# Mutating a minibinder against a minor capsid protein

A tyrosine on one strand of the minor capsid protein stood out at this binding site, offering both a ring to pack against and a hydroxyl for hydrogen bonding. Neighboring strands and a stretch of loop completed the surface covered by a 91-residue helical minibinder.

Target sequence: MIQESIMNLLRENIAGLTWSVDYRTLGDNTGTVYSDGGEKPGIYDDEMKYPHYQIYIRSSDFDRCKDIAFKVYALLHKKSGWLINEQNNVIHVYFIEALSEPLRIGVEDNVMEYSINFRTTLRIEN

Starting binder: SSPQLKKLFKQVIALFDELLAAFIKYDAEGMKPKKAFRAKLKAIRKKVQKVKKEAEAVVPAPKDRPKQQEILELLDRLFSMIDYHEEQLDQ

Backbone model:
Amino acid sequence: MIQESIMNLLRENIAGLTWSVDYRTLGDNTGTVYSDGGEKPGIYDDEMKYPHYQIYIRSSDFDRCKDIAFKVYALLHKKSGWLINEQNNVIHVYFIEALSEPLRIGVEDNVMEYSINFRTTLRIEN
Amino acid sequence: SSPQLKKLFKQVIALFDELLAAFIKYDAEGMKPKKAFRAKLKAIRKKVQKVKKEAEAVVPAPKDRPKQQEILELLDRLFSMIDYHEEQLDQ
Repeated sequence: MIQESIMNLLRENIAGLTWSVDYRTLGDNTGTVYSDGGEKPGIYDDEMKYPHYQIYIRSSDFDRCKDIAFKVYALLHKKSGWLINEQNNVIHVYFIEALSEPLRIGVEDNVMEYSINFRTTLRIEN
Repeated sequence: SSPQLKKLFKQVIALFDELLAAFIKYDAEGMKPKKAFRAKLKAIRKKVQKVKKEAEAVVPAPKDRPKQQEILELLDRLFSMIDYHEEQLDQ
């Protein structure tokens, strides 16, 4: 839905990470955007959607990992008024809200991982 | 009740679009003038408040309660959006 647009926004504002959508690349210094389901589909029509997104940040530089996770939070939390033009659709992203502050997942093989979870309110206009 | 709720839902969508358009214009003009944008936010807030009172006053059949709840949740999100913009203006 808007995973690639979220990834592009983050990639433009955060240097030094390898980014992916809907799958994790191996290695150090990575960012991944997942679609994480969503709230119930809108009852009235197909155009209003409430998708959720999860962003994972991984880095062996633990301080940098935390700083980047909080920058992701700051970039997306309460983002409003974003129009996205895709092939056959105009997507009106009305509001993006973090579901919590960045969550420290832990360390695996000397790589720290954070996750940041968001809900969105958007309308797809064809 | 269902036609009334459908009308209210369309009004909510129109309010989302009005707020989106107001912010896009404000942003395109370099975050100026703050006074005009603040006035627009206040006008939209009044409309949101009116639609919320109308939505709360509906006594729906049990099968329509989820429709009313969706409208109320969207109105709460509209308030959150307006609150965020007003916070930024106060900084």

All structures here were predicted by computer, and all outcomes were calculated from their interfaces rather than measured.

At the start, the binder's first helix met that tyrosine, Tyr94, through Phe16, Asp17 and Leu20. Its third helix ran from the target's loop residues Tyr44, Met48 and Tyr50 to strand residues Phe95 and Lys78. Each variant was built on, and compared with, the best design so far, called the current lead.

1. Ile13→Trp, in the binder's first helix, was disfavored by the calculation. Isoleucine had rested against the target's Met48 and Arg123, whereas tryptophan kept only Arg123. The broad ring probably fitted less well between loop and strand.

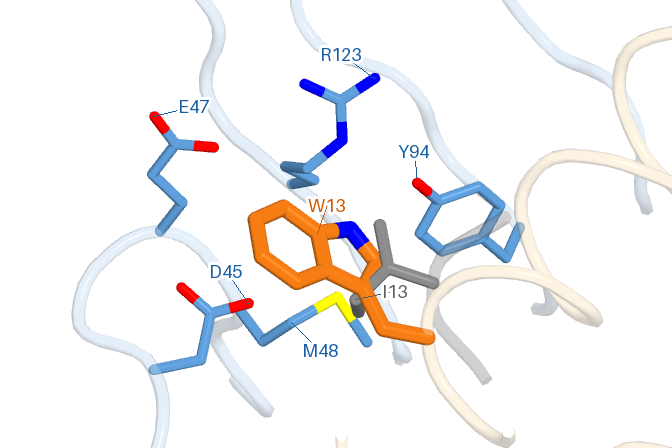
Ile13→Trp, with the old side chain in gray, the new one in orange, and target residues including Met48 and Arg123 in blue. Dashes in these pictures mark polar contacts in a single prediction; some don't hold up in repeat predictions, and the text doesn't count them.

2. Leu74→Tyr, in the third helix, weakened the modelled interaction. Leucine had touched the target's Met48 and Tyr50; tyrosine hydrogen-bonded to Tyr50 but left Met48. Binder Glu70 also lost its hydrogen bond to Tyr50, and binder Arg77 its salt bridge to target Glu39, suggesting that the ring disturbed its neighbors.

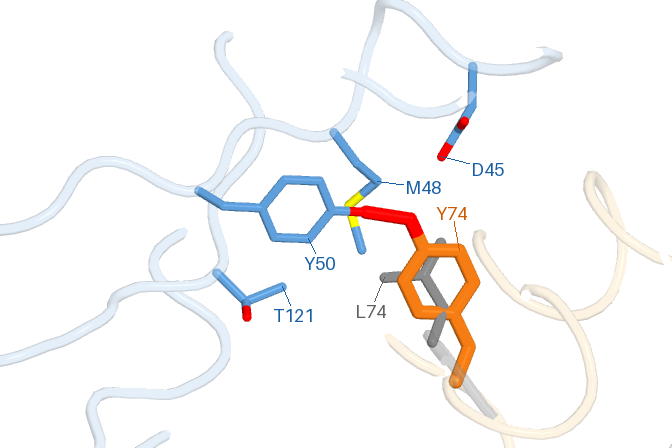
Leu74→Tyr beside target Met48 and Tyr50.

3. Ser80→Ala, in the binder's third helix, left predicted affinity about level and was not kept. Both small side chains lay against the target's Phe95, so the hydroxyl seemed dispensable.

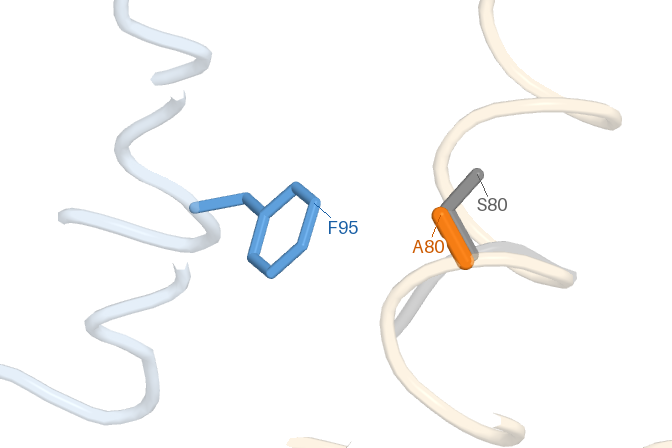
Binder Ser80→Ala beside target Phe95.

4. Leu20→Tyr and Arg77→Gln together were predicted to impair binding. In the first helix, tyrosine kept the target's Gly81 and Leu83 but traded His92 and Tyr94 for Trp82. In the third, glutamine preserved a hydrogen bond to target Thr121, reached Phe95 and removed a positive charge near Arg119, but gave up the Glu39 salt bridge. Either mutation could have been responsible.

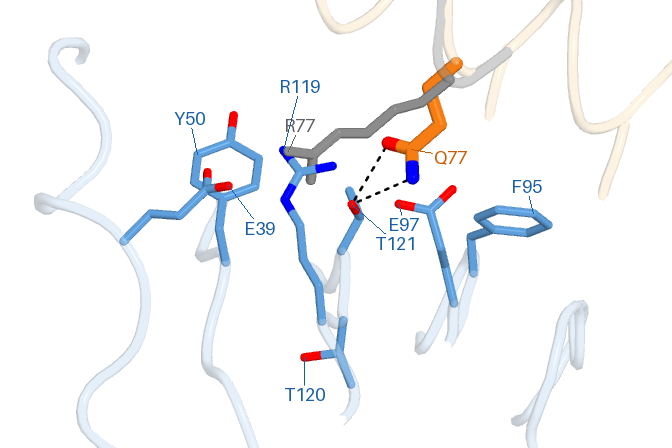
Arg77→Gln with target Glu39, Phe95, Arg119 and Thr121.

5. Lys67→Met made little difference to the calculation, and the starting design remained the current lead. This third-helix lysine had leaned on Ile43 and Tyr44 in the target's loop; methionine retained only Tyr44, at no evident cost.

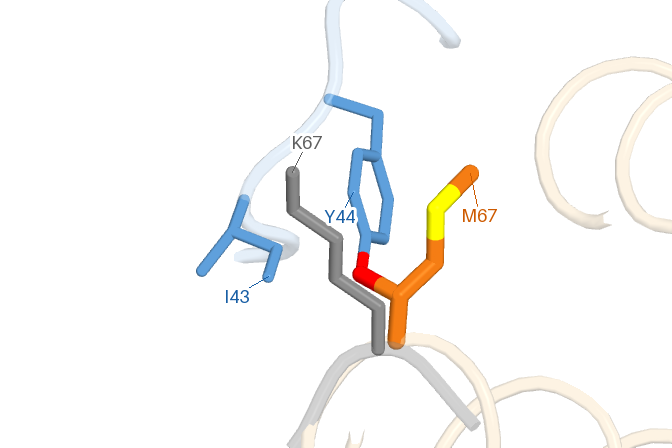
Lys67→Met beside target Ile43 and Tyr44.

6. With Phe9→Met, predicted affinity rose, and this variant became the current lead. The first-helix phenylalanine had contacted the target's Tyr44 and Met48, while methionine settled against Asp46 and Met48. A flexible chain may follow this loop better than a rigid ring. Elsewhere, binder Glu73 gained a salt bridge to target Arg119, and binder His85 a hydrogen bond to target Ser80, which may have contributed.

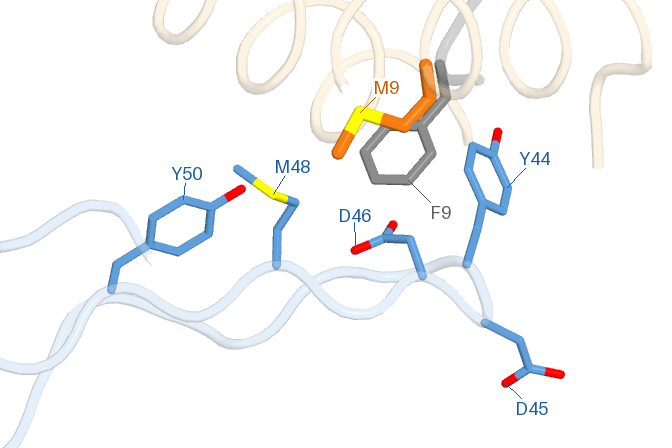
Phe9→Met with target Tyr44, Asp46 and Met48.

7. Lys67→Ser was neither favored nor disfavored. In the current lead, the lysine formed a salt bridge to target Asp46 as well as touching Ile43 and Tyr44. Serine kept just Tyr44, implying that the charge pair added little, as is common for salt bridges exposed to water.

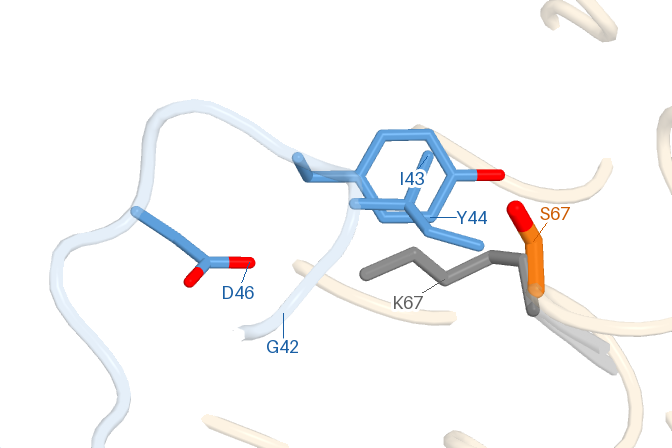
Lys67→Ser with target Ile43, Tyr44 and Asp46.

8. Leu20→Val left the modelled interaction about as strong as before. Leucine had reached the target's Gly81, Leu83, His92 and Tyr94, but the shorter valine reached only Gly81, and some packing elsewhere disappeared too. The contacts did not explain why these losses were tolerated.

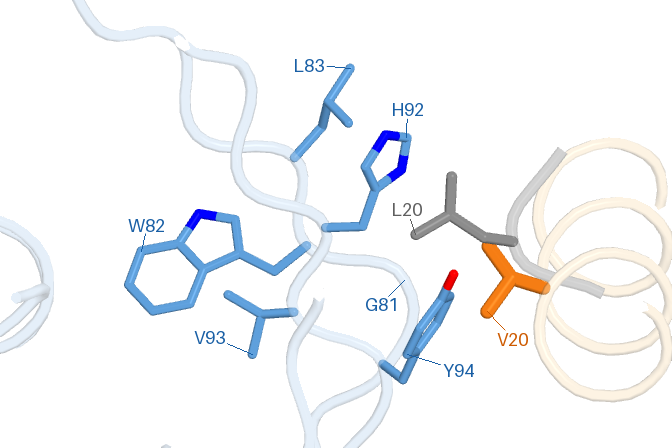
Leu20→Val with target Gly81, Leu83, His92 and Tyr94.

9. Lys67→Leu roughly tied with the current lead. Like serine, leucine held on to target Tyr44 while losing Ile43 and the Asp46 salt bridge. A more hydrophobic side chain apparently offered no advantage here.

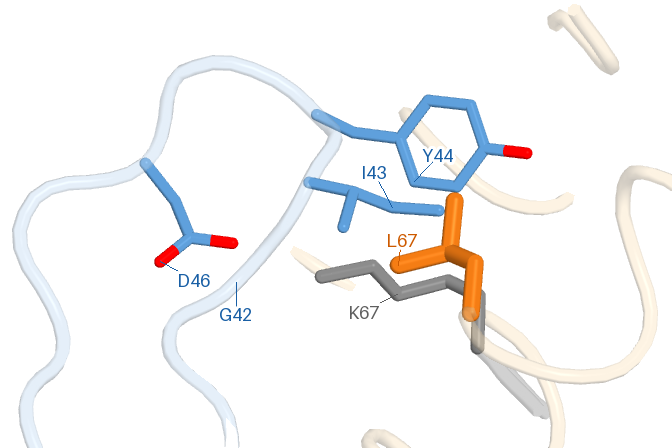
Lys67→Leu with target Ile43, Tyr44 and Asp46.

10. Ile24→Met, in the first helix, had no clear effect on predicted binding. Branched isoleucine and unbranched methionine both met the target's Leu83, suggesting a hydrophobic contact with loose demands on shape. Isoleucine stayed.

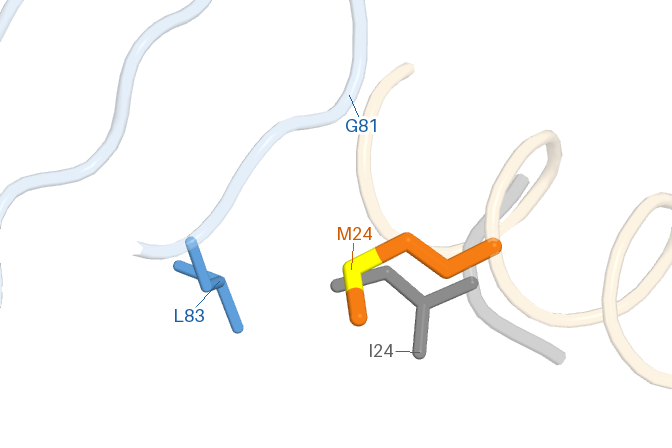
Ile24→Met beside target Gly81 and Leu83.

11. With Asp17→Leu, predicted affinity fell. From the first helix, aspartate had made a hydrogen bond to the target's Tyr94 and a salt bridge to Arg123. Leucine could make neither and merely grazed those residues and His92, while binder Leu20 slipped off target Leu83. Since the two side chains are similar in shape, the missing carboxylate was the likely cause.

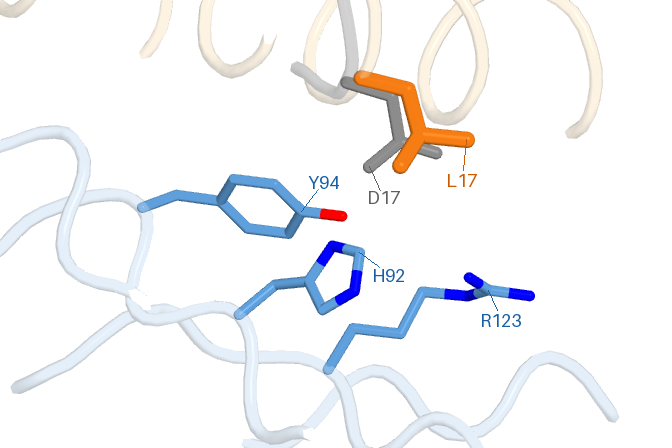
Asp17→Leu with target His92, Tyr94 and Arg123.

12. Glu73→Trp and Leu74→His, neighbors in the third helix, were strongly disfavored by the calculation. Tryptophan exchanged the salt bridge to target Arg119 for contact with Glu39. Histidine stayed against target Met48 and Tyr50 and hydrogen-bonded to the latter, while binder Glu70 lost its hold on Tyr50. The broken charge pair and a polar ring in leucine's place were both plausible costs, but could not be separated.

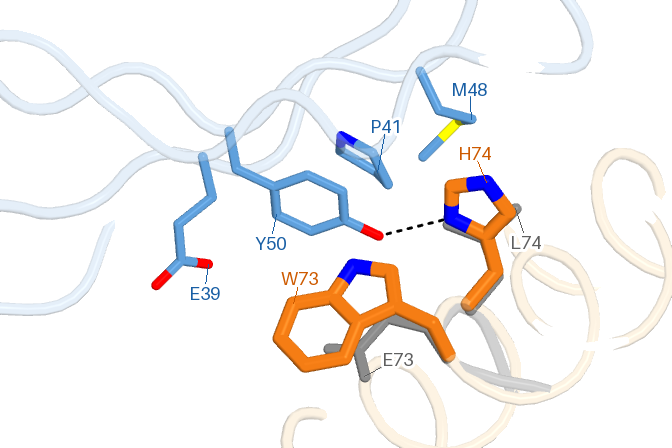
Glu73→Trp and Leu74→His near target Glu39, Met48 and Tyr50, with the old binder overlaid on the new pose.

13. Pairing Phe16→Tyr with Lys67→Phe left predicted affinity essentially unchanged, and neither was carried forward. In the first helix, tyrosine kept the target's Tyr94 and Thr121 but lost Met48. Phenylalanine at 67 contacted only target Tyr44, like the earlier replacements there. Both seemed tolerated, although opposing effects could have cancelled.

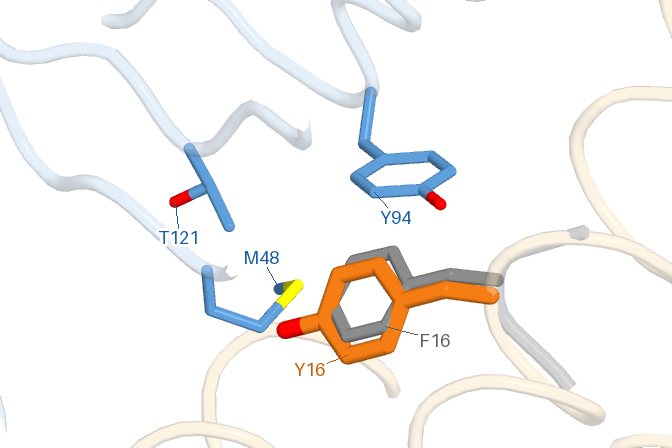
Phe16→Tyr with target Met48, Tyr94 and Thr121.

14. Leu20→Tyr, this time alone, was inferior by the score. The ring retained target Gly81 and Tyr94 but lost Leu83 and His92, and binder Ile24 shifted from Leu83 to Gly81. Tyrosine may have been too bulky for this part of the strands, which could also have contributed to the result of variant 4.

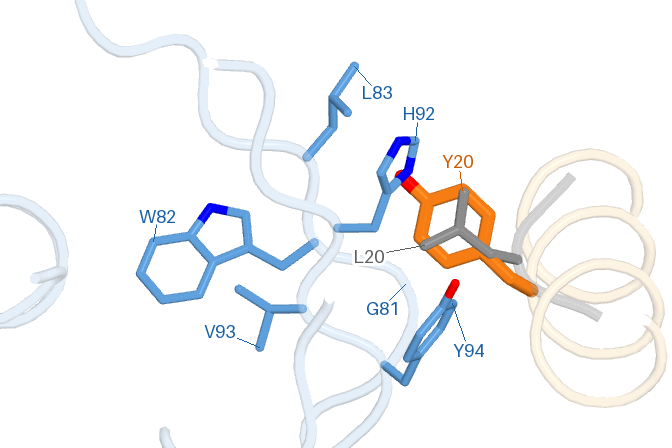
Leu20→Tyr with target Gly81, Leu83, His92 and Tyr94.

15. Leu20→Gln was predicted to improve binding and joined Met9 in the current lead. Glutamine still lay against the target's Gly81 and Tyr94, let go of Leu83, and turned the His92 contact into a hydrogen bond. Among other shifts, binder Phe23 came against target Ser80. A slender polar side chain may suit this partly polar patch better than leucine does.

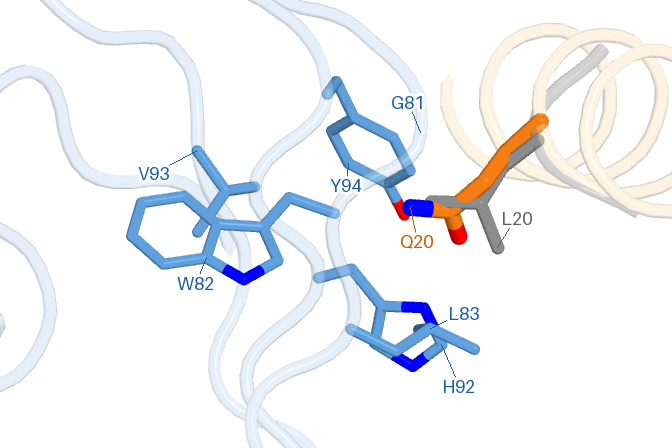
Leu20→Gln with target Gly81, Leu83, His92 and Tyr94.

16. Ser2→Gly together with Tyr84→His strengthened the modelled interaction, and both were carried forward. At the start of the first helix, serine had made no lasting contact, and glycine only brushed target Tyr44. In the third helix, histidine rested on target Lys78 as tyrosine had. Along the target's loop, binder Asp64 gained a hydrogen bond to Tyr44 and binder Lys67 a salt bridge to Asp46, though other contacts there were lost and binder Glu70 approached the like charge of Asp46. A small repositioning may have helped, but neither mutation could be credited alone.

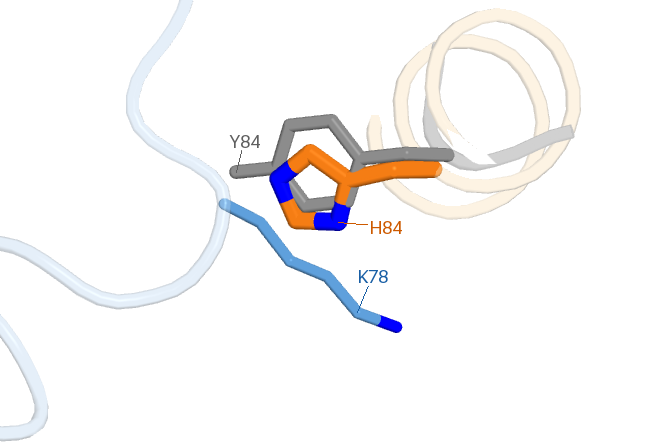
Tyr84→His beside target Lys78.

17. Binder Ser80→Thr came out about even with the current lead. Threonine sat against target Phe95 just as serine and alanine had, consistent with a position that accepts various small side chains.

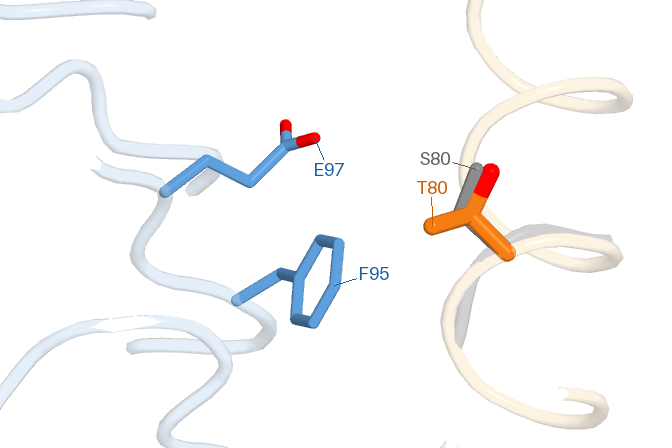
Binder Ser80→Thr beside target Phe95 and Glu97.

18. After Gln20→Ser, predicted affinity held roughly steady, so glutamine stayed. In the current lead it touched the target's Gly81, Leu83 and Tyr94 and hydrogen-bonded to His92, whereas serine scarcely reached Gly81 and Tyr94. That argued against the hydrogen bond as the sole source of glutamine's earlier gain. Polarity without bulk may have mattered more, though the contacts left this unsettled.

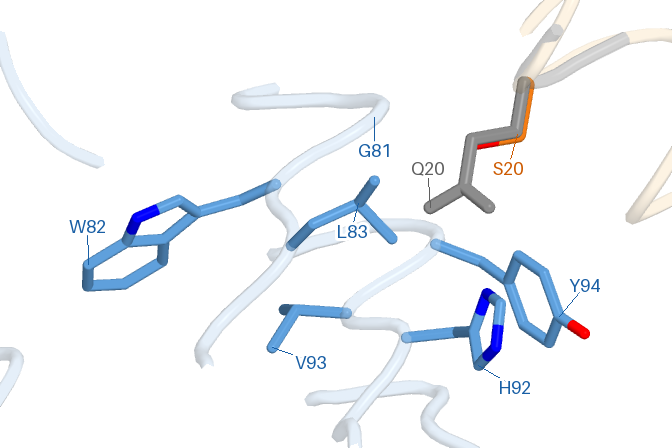
Gln20→Ser with target Gly81, Leu83, His92 and Tyr94.

19. Met81→Arg, in the third helix, made the modelled interaction much weaker. Methionine had nestled against the target's Tyr94 and Phe95. Arginine kept Phe95 but left Tyr94 for target Ser80 and Lys78, hydrogen-bonding to the lysine's backbone, and binder Ser80 lost contact with Phe95. The new bond probably could not repay the lost hydrophobic packing and the placement of a positive charge beside a lysine.

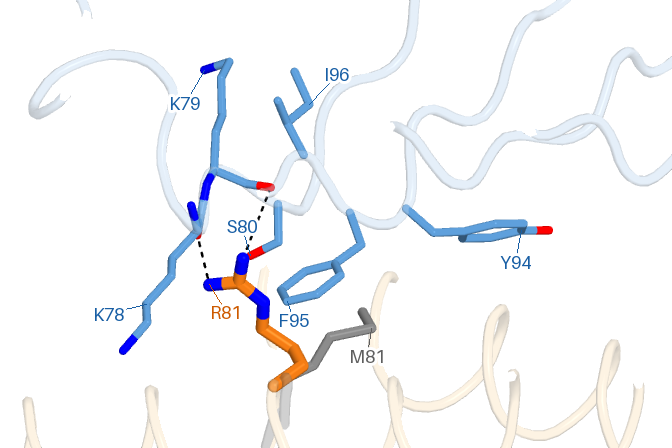
Met81→Arg with target Lys78, Ser80, Tyr94 and Phe95.

The best design overall was variant 16, carrying Ser2→Gly, Phe9→Met, Leu20→Gln and Tyr84→His. It was far superior to the start by the score, and its interface was predicted with confidence.

Final binder: SGPQLKKLMKQVIALFDELQAAFIKYDAEGMKPKKAFRAKLKAIRKKVQKVKKEAEAVVPAPKDRPKQQEILELLDRLFSMIDHHEEQLDQ

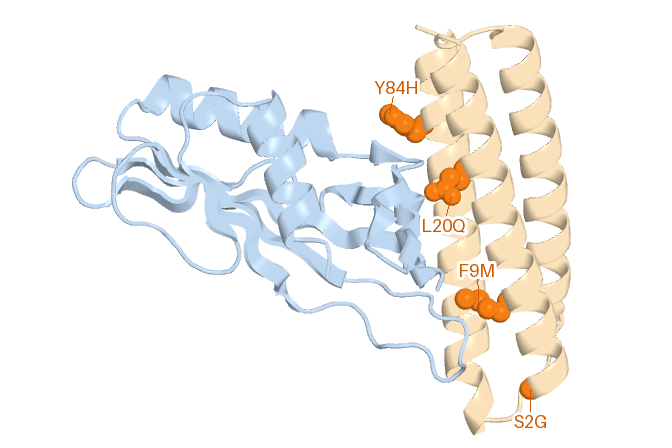
The final complex, with the target in pale blue, the binder in pale orange, and side chains that differ from the start as orange spheres.

Against this target, the predictions favored moderately sized hydrophobic side chains flanked by matched charges. On the binder, that meant Met9, Ile13 and Leu74 around the target's Met48, with Phe16 and Met81 against its Tyr94. Binder Asp17 supplied a carboxylate for target Tyr94 and Arg123. Binder Glu73 and Arg77 paired with target Arg119 and Glu39, although neither was mutated alone. Binder position 20 did best with polar glutamine or serine, and Gly2 and His84 were favored as a pair. Position 67 accepted varied chemistry, 24 either hydrophobic residue tried, and 80 each small one.

The predictions argued against large aromatic rings at binder positions 13, 20 and 74, against replacing the carboxylate at 17 with a hydrophobic group, and most strongly against arginine at 81 or the combination of tryptophan at 73 and histidine at 74.